# Stepwise changes to a minibinder against UPF0434 protein COR54_18745

The target is the bacterial UPF0434 protein COR54_18745.

Target sequence: MTIDAELLKILACPESKKPLAYFREEGFLFCPDSRLKYPVKDGVPVLIVEEAERLDEASASTLEKRARESGLL

Starting binder sequence: GEEEIIEKFKKFFEAFLETKAAQGADVEILKKMAKFMEKFLEDEGEKPKVALKLLKIFREMLKKKGLGSREIEEFLDKMEEKFKNQ

Computed backbone of the complex, before any changes:
């Protein structure tokens, strides 16, 4: 089971409070502002900053570009 | 297992409500969260007792965060009754 669009609209990054891009095939939620990737484990989002991967600027920029090109932002 | 799913949702509810308490979440947002949990458990084929446990946890968290209301309680009562009759 995957996160639908209505749920995505109400989820927010715990750190930045901004919307998240859901990379469904790869199984994570991404916040460009904080550069955090949050895992989705067995279909359930793990929205905990301490469990998220913080990306460097280059990686986050590349991922943000992918998100925008795919309509995830 | 059952215990892993309950723990994952407990963490999810807590993170969600902490963020939404700061933003002033309305009742419709809370209902959508409860419906997501319901859909997930039905899709995974989980037993109704798992849903009942998670509904109790969600209620307790709403109370702690000051997000409870008559409308959300009535909505959760209906969901709970549905699972009790399965």
């Amino acid at each position: 089971m995957t996160i639908d669009a209505e749920l995505l609209k109400i989820l927010a990054c715990p750190e930045s409070k901004k919307p998240l891009a859901y990379f469904r095939e790869e199984g994570f939620l991404f916040c460009p502002d904080s550069r955090l990737k949050y895992p989705v484990k067995d279909g359930v989002p793990v929205l905990i900053v301490e469990e998220a991967e913080r990306l460097d600027e280059a990686s986050a920029s590349t991922l943000e570009k992918r998100a925008r090109e795919s309509g995830l932002l | 297992g059952e215990e892993e799913i309950i723990e994952k949702f407990k963490k999810f509810f807590e993170a969600f409500l902490e963020t939404k308490a700061a933003q002033g979440a309305d009742v419709e947002i809370l209902k959508k969260m409860a419906k997501f949990m319901e859909k997930f458990l039905e899709d995974e084929g989980e037993k109704p007792k798992v849903a009942l446990k998670l509904l109790k946890i969600f209620r307790e968290m709403l109370k702690k965060k000051g997000l409870g209301s008559r409308e959300i309680e009535e909505f959760l009562d209906k969901m709970e009754e549905k699972f009790k009759n399965q």

All structures and binding effects here are computed rather than measured, and may be mistaken.

## 1. T19V/A51G

Binder Thr19, in helix 1, grazes target Ala12, Pro14 and Lys17, while binder Ala51, in helix 3, makes no lasting contact. The predicted binding outlook for T19V/A51G is negative, and the starting design stays. The variant has no reliable pose. Glycine may destabilize helix 3, but the two changes cannot be separated here.

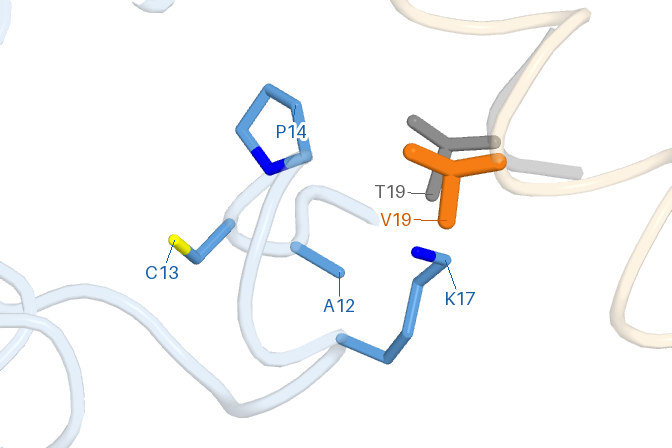
T19V near target Ala12, Pro14 and Lys17, with the old side chain in gray, the new one in orange and target residues in blue. The close-ups each come from a single predicted structure, whose polar contacts are dashed; the description keeps to bonds found in a majority of the models.

## 2. F12Y/F16L/I29S

Binder Phe12 rests against target Leu11, Val44 and Pro45, and binder Phe16 and Ile29 both meet target Ile10. For F12Y/F16L/I29S, the computed call is weaker binding than the starting design, which is kept. No dependable pose emerges. Adding hydroxyl groups and shrinking side chains probably suits this nonpolar surface poorly.

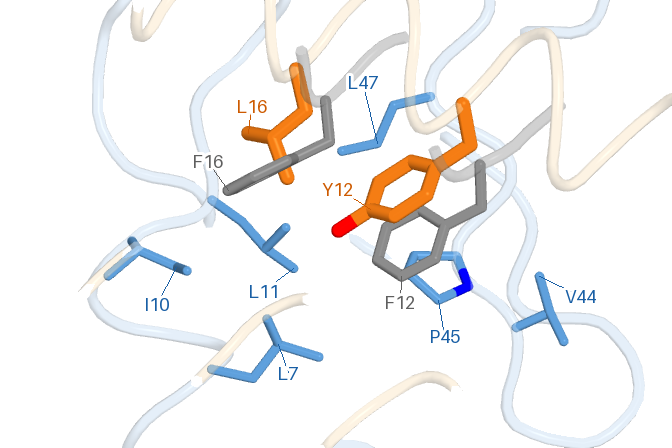
F12Y and F16L beside target Ile10, Leu11, Val44 and Pro45.

## 3. F16Y/K20M

Binder Phe16 and Lys20 both contact target Ile10, and the lysine also hydrogen-bonds to its backbone. From what the model says, F16Y/K20M likely diminishes binding, so the starting design remains. The variant cannot be placed with confidence. A tyrosine hydroxyl may be costly to bury here; methionine also cannot donate the lysine's hydrogen bond, though that bond's value is unclear.

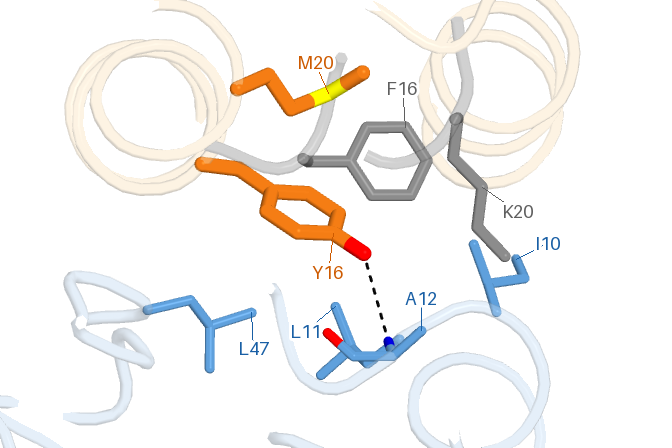
F16Y and K20M near target Ile10, Leu11 and Ala12.

## 4. I29K/F36W

In binder helix 2, Ile29 touches target Ile10, and Phe36 lies against target Leu7 and Pro45. With I29K/F36W, predicted affinity is greatly improved over the start, and this becomes the best design so far.

Binder Lys29 keeps the contact with target Ile10, presumably through its aliphatic stem, and binder Trp36 meets target Leu7 and Val44. The larger indole ring may fill this hydrophobic space more fully, although neither change is tested alone.

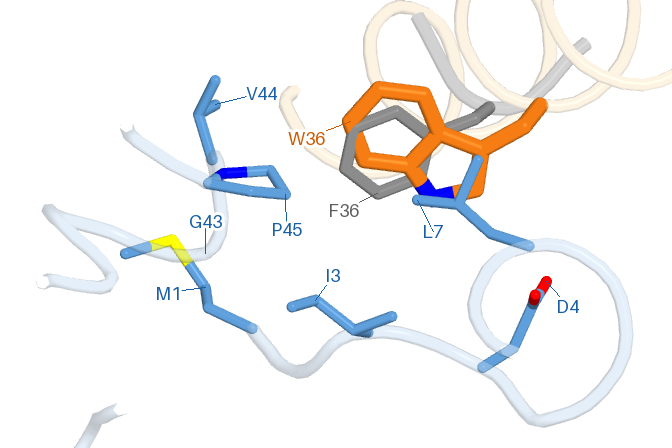
F36W among target Met1, Leu7, Val44 and Pro45.

## 5. F9Q/A22Q/M33Y/F40Y

Binder Phe9 contacts target Val44, and binder Phe40 covers target Gly43 and Val44. Binder Ala22 only brushes target Lys17, as binder Met33 does target Leu7 and Ile10. Per the model, F9Q/A22Q/M33Y/F40Y probably impairs recognition severely, and the changes are dropped. No trustworthy pose results. Greater polarity around target Val44 is one plausible cause.

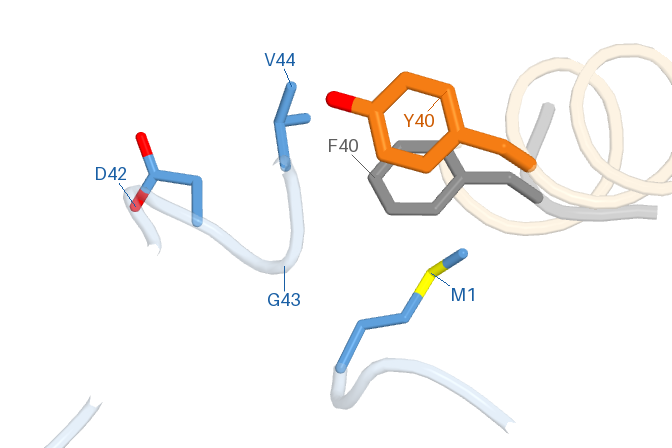
F40Y near target Met1, Asp42, Gly43 and Val44.

## 6. K8H/A15W/Q23R/F40H

Binder Lys8 forms a salt bridge with target Asp42 and leans on target Val44. Binder Ala15 meets target Leu47, binder Gln23 grazes target Ala12 and Lys17, and binder Phe40 covers target Gly43 and Val44. K8H/A15W/Q23R/F40H is predicted to compromise affinity heavily and is not retained.

Binder His8 and His40 both hydrogen-bond to target Asp42, the latter to its backbone. Binder Trp15 reaches target Leu11, Pro14 and Leu47, while binder Arg23 finds no stable partner. The new contacts may not repay the loss of a salt bridge and a phenyl ring.

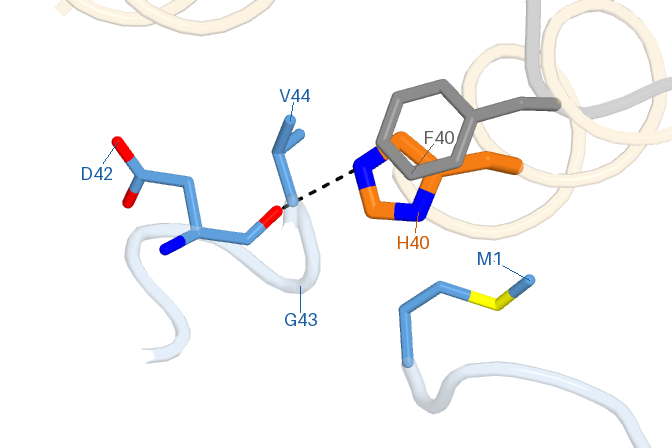
F40H beside target Met1, Asp42, Gly43 and Val44.

## 7. E44M/N85S

Binder Glu44 lies against target Met1, while binder Asn85, in helix 4, has no regular contact. The modelled binding outlook for E44M/N85S is negative, so the step 4 design stays. Binder Met44 does not hold the contact with target Met1, and binder Lys8 comes off target Val44. These small shifts do not clearly explain the decline.

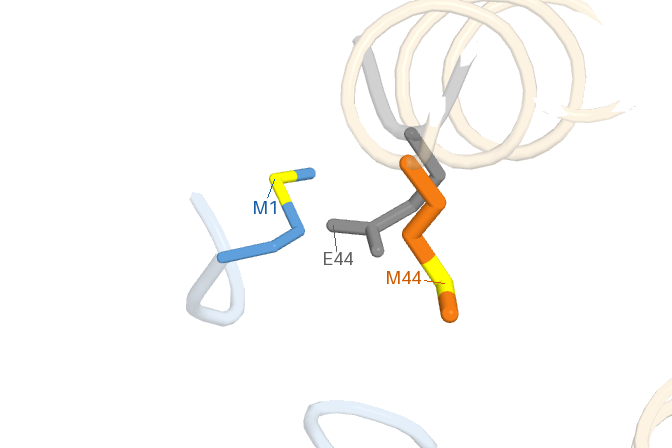
E44M shown with target Met1.

## 8. F12N/M33D

Binder Phe12 sits on target Leu11, Val44 and Pro45, and binder Met33 lightly touches target Leu7 and Ile10. The computed call for F12N/M33D is much weaker binding than the best design so far, which is kept. The variant has no credible pose. A small amide and a carboxylate are probably poor partners for these hydrophobic residues, since both are costly to remove from water.

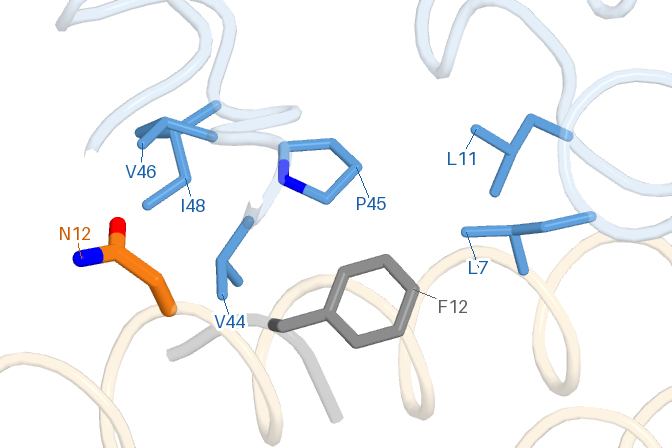
F12N, with the variant laid onto the earlier design's pose, near target Leu11, Val44 and Pro45.

## 9. E4R/K8R/K10E/T19V

In binder helix 1, Glu4 and Lys10 have no lasting contacts, Lys8 pairs with target Asp42 and touches target Val44, and Thr19 skims target Ala12, Cys13, Pro14 and Lys17. From what the model says, E4R/K8R/K10E/T19V likely enhances binding, and all four changes carry forward.

Binder Arg8 keeps the salt bridge and meets target Lys41, and binder Val19 settles against target Pro14 and Lys17. Binder Lys11 loses its salt bridge to target Glu51. Closer packing may explain the gain, though no change is isolated. T19V also appears in step 1, which makes A51G the likelier liability there.

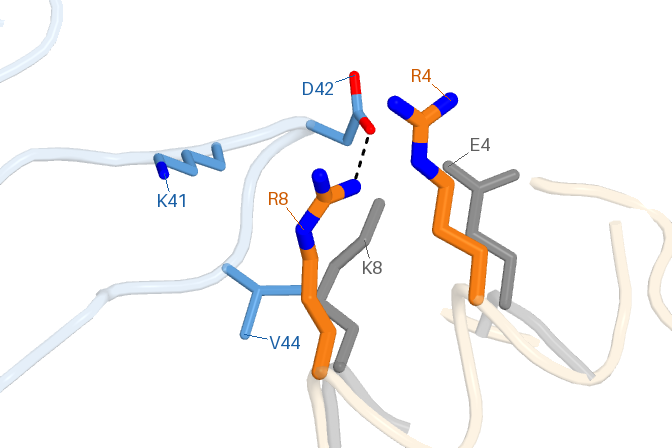
K8R and E4R shown with target Lys41, Asp42 and Val44.

## 10. F9R/A15L/F16V

Binder Phe9 contacts target Val44, binder Ala15 faces target Leu47, and binder Phe16 spans target Ile10 and Leu11. With F9R/A15L/F16V, expected affinity is sharply diminished, and the step 9 design stays. No reliable pose is found. Exchanging two aromatic rings for a charge and a short branched side chain probably strips away hydrophobic packing, and leucine may crowd target Leu47.

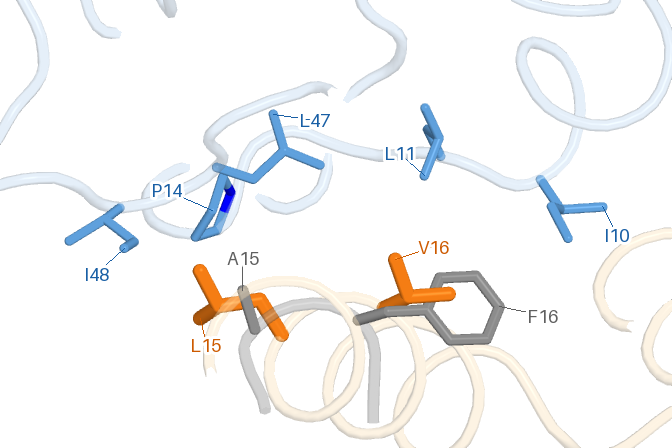
A15L and F16V near target Ile10, Leu11 and Leu47.

## 11. F12V/A15T

Binder Phe12 engages target Leu11, Val44 and Pro45, and binder Ala15, one turn along, touches target Leu47. Per the model, F12V/A15T probably impairs recognition greatly, and the pair is discarded. The variant's placement is uncertain. Valine likely cannot span the surface that the ring covers, and two β-branched residues may also weaken helix 1.

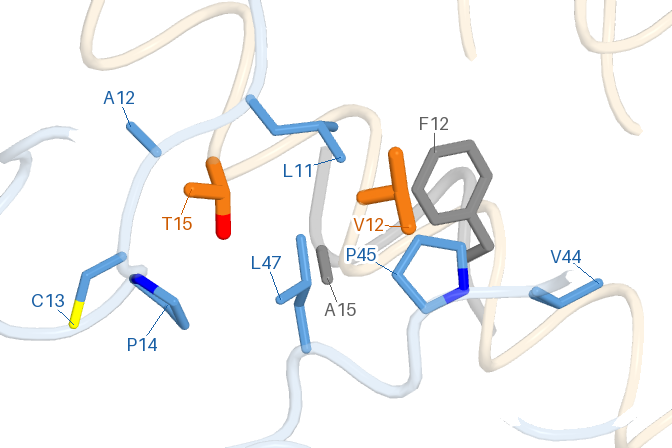
F12V and A15T beside target Leu11, Val44, Pro45 and Leu47.

## 12. F9M/A15F

Binder Phe9 rests on target Val44, and binder Ala15 on target Leu47. F9M/A15F is predicted to compromise affinity severely and is not kept.

Binder Met9 still meets target Val44, and binder Phe15 reaches target Leu47 and Ile48. Binder Phe12 gains target Leu7, while binder Trp36 loses target Val44. As with tryptophan in step 6, bulk at binder position 15 may shift the helices out of their best fit, though losing the Phe9 ring could also matter.

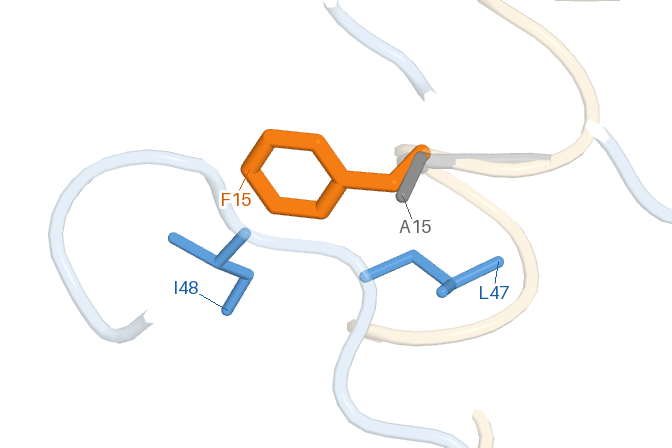
A15F next to target Leu47 and Ile48.

## 13. M33I/W36M

Binder Met33 brushes target Leu7 and Ile10, while binder Trp36 lies against target Leu7, Val44 and Pro45. The predicted binding outlook for M33I/W36M is strongly negative, leaving the step 9 design in place. No dependable pose emerges. A flexible methionine probably cannot replace the broad, rigid face of the indole, although isoleucine may contribute too.

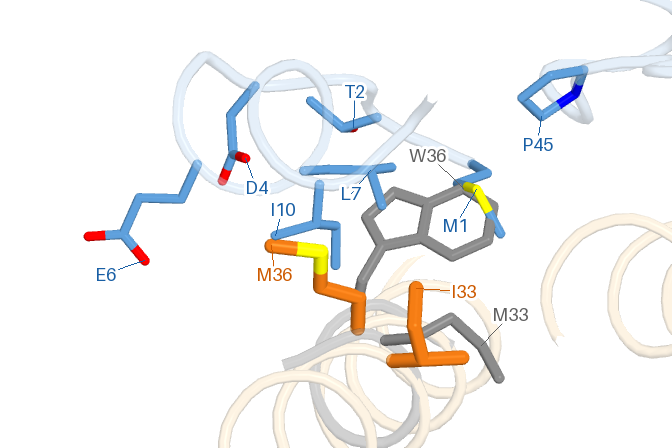
W36M and M33I near target Thr2, Leu7, Ile10 and Pro45.

## 14. F16L/Q23E/M33W/W36I

Binder Phe16 covers target Ile10 and Leu11, and binder Trp36 covers target Leu7, Val44 and Pro45. Binder Gln23 makes glancing contact with target Ala12 and Lys17, and binder Met33 with target Leu7 and Ile10. The computed call for F16L/Q23E/M33W/W36I is far weaker binding, so the set is dropped. The pose is unresolved. Tryptophan at binder position 33 apparently does not make up for the two rings removed.

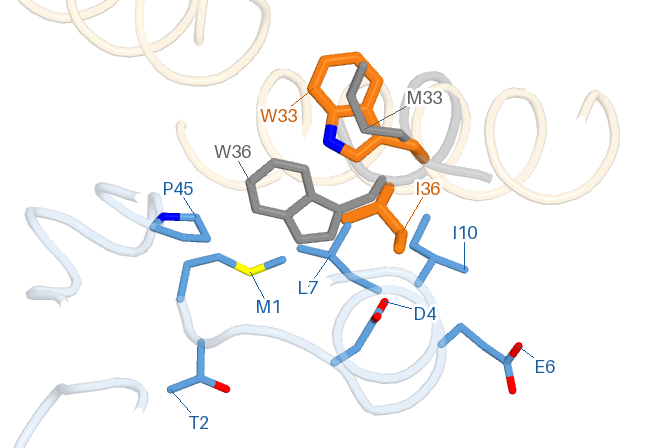
W36I and M33W, overlaid on the earlier design's pose, near target Leu7, Ile10 and Pro45.

## 15. F12R/F16P/A22N/F40Y

Binder Phe12 and Phe16 together cover target Ile10, Leu11, Val44 and Pro45. Binder Ala22 grazes target Lys17, and binder Phe40 meets target Met1 and Asp42 through Val44. From what the model says, F12R/F16P/A22N/F40Y likely diminishes binding greatly, and the step 9 design remains. The variant cannot be reliably placed. Arginine would bring charge into the hydrophobic center, and proline probably distorts helix 1.

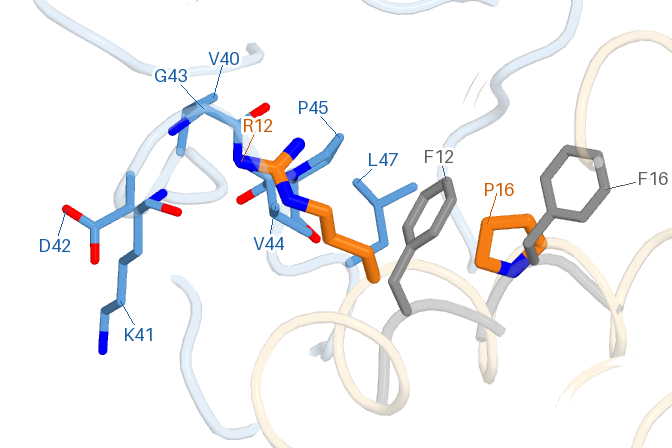
F12R and F16P, superposed on the earlier design's pose, with target Asp42, Val44, Pro45 and Leu47.

## 16. V19M/K20M/E44M

Binder Val19 contacts target Pro14 and Lys17, binder Lys20 hydrogen-bonds to the backbone of target Ile10, and binder Glu44 just reaches target Met1. With V19M/K20M/E44M, predicted affinity is improved over the best design so far, and all three changes carry forward.

Binder Met19 now lies on target Leu11 and Ala12, binder Met20 only skims target Ile10, and binder Met44 has no stable contact. Binder Lys11 regains its salt bridge with target Glu51, and binder Met33 closes on target Leu7, while binder Trp36 leaves target Val44. K20M and E44M each appear in an earlier losing variant, so the longer hydrophobic reach of Met19 is a plausible but unproven cause.

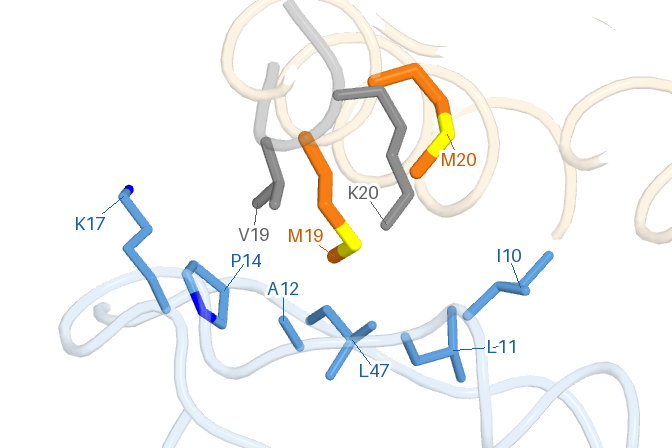
V19M and K20M near target Ile10, Leu11, Ala12, Pro14 and Lys17.

## 17. R8D/F12L/F40N

Binder Arg8 forms a salt bridge with target Asp42 and lies along target Lys41 and Val44. Binder Phe12 meets target Leu11, Val44 and Pro45, and binder Phe40 meets target Gly43 and Val44. Per the model, R8D/F12L/F40N probably impairs recognition severely, so the step 16 design stays.

Binder Asp8 loses the salt bridge, binder Leu12 shifts to target Pro45 and Leu47, and binder Asn40 touches target Met1 and hydrogen-bonds to the backbone of target Gly43. Binder Phe16 loses target Leu11, and binder Trp36 loses a hydrogen bond to the backbone of target Thr2. Charge repulsion and reduced cover of target Val44 are likely contributors.

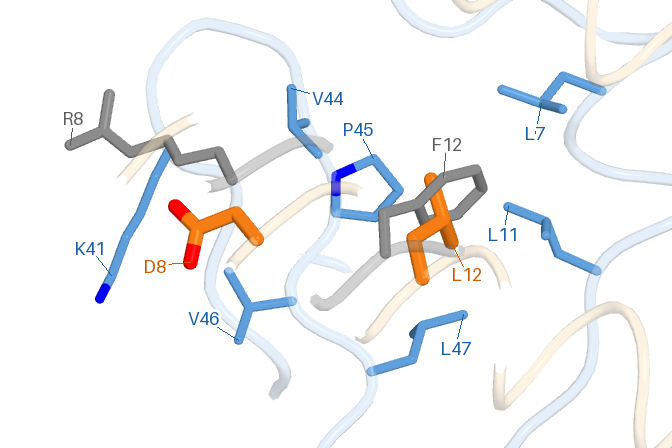
F12L and R8D beside target Leu11, Lys41, Val44, Pro45 and Leu47.

## 18. R8H/Q23N/M33L

Binder Arg8 pairs with target Asp42, binder Gln23 brushes target Ile10, and binder Met33 rests on target Leu7. R8H/Q23N/M33L is expected to compromise affinity heavily and is not adopted.

Binder His8 keeps the arginine's packing but offers target Asp42 a hydrogen bond in place of the salt bridge. Binder Asn23 loses contact, binder Leu33 only grazes target Leu7 and Ile10, and binder Met19 trades target Leu11 for Pro14. Together with steps 6 and 17, this suggests that positive charge at binder position 8 matters.

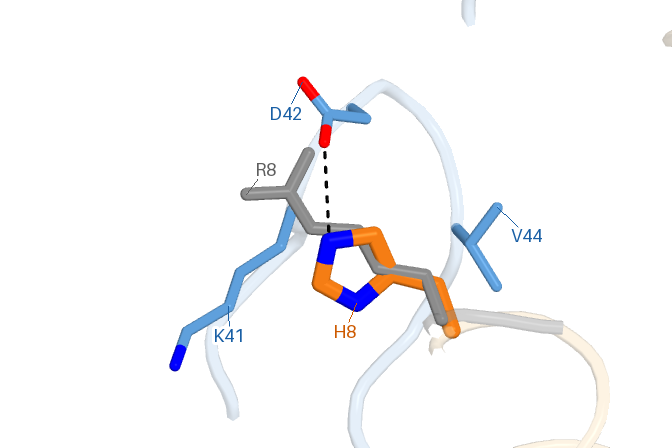
R8H beside target Lys41, Asp42 and Val44.

## 19. F9M/M19T/W36F/L62A

Binder Phe9 touches target Val44, and binder Met19 touches target Leu11 and Ala12. Binder Trp36 contacts target Leu7 and Pro45 and hydrogen-bonds to the backbone of target Thr2. Binder Leu62, in helix 3, has no lasting target contact. The modelled binding outlook for F9M/M19T/W36F/L62A is strongly negative, and the changes are dropped.

Binder Met9 keeps target Val44, but binder Thr19 only skims target Ala12 and Pro14, and binder Phe16 loses target Leu11. Binder Phe36 meets target Met1 and Leu7 without the hydrogen bond. Thinner packing and the missing indole donor probably contribute, and L62A may loosen the binder's fold.

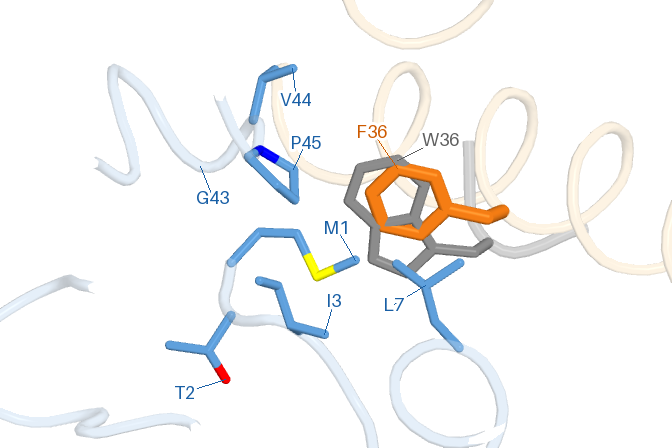
W36F near target Met1, Thr2, Leu7 and Pro45.

## The resulting design and what the target favors

The best design overall comes from step 16 and is predicted to bind far better than the start, with a confidently modelled interface. It carries E4R/K8R/K10E/T19M/K20M/I29K/F36W/E44M.

Final binder sequence: GEERIIERFEKFFEAFLEMMAAQGADVEKLKKMAKWMEKFLEDMGEKPKVALKLLKIFREMLKKKGLGSREIEEFLDKMEEKFKNQ

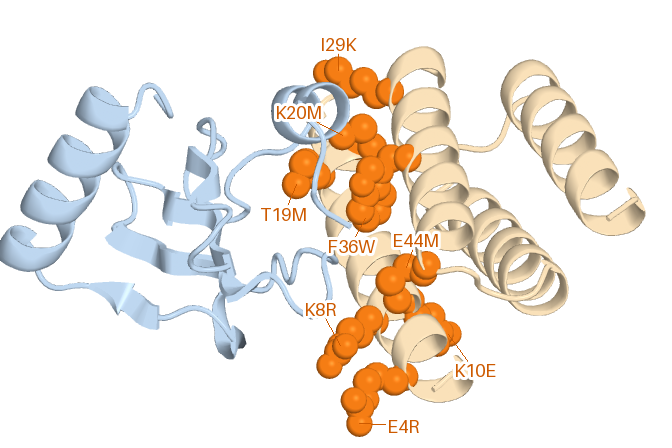
The whole final complex, with the target in pale blue, the binder in pale orange and side chains that differ from the start as orange spheres.

Because every step combines changes, preferences at single positions are inferences. The predictions favor an aromatic face on binder helices 1 and 2, where Phe9, Phe12, Phe16, Trp36 and Phe40 cover target Leu7, Ile10, Leu11 and Gly43 through Pro45. Tryptophan at binder position 36 can also hydrogen-bond to the target backbone. Around this center, the favored binder has a small Ala15 against target Leu47, Met19 against target Leu11 and Ala12, and Met33 against target Leu7.

At the rim, the predictions favor long, positively charged side chains. Binder Arg8, Lys11 and Lys32 pair with target Asp42, Glu51 and Glu6, respectively, and binder Lys29 lies along target Ile10. They disfavor shrinking the binder's aromatic residues or making them polar, enlarging position 15, removing the positive charge at position 8, and placing glycine or proline within the helices.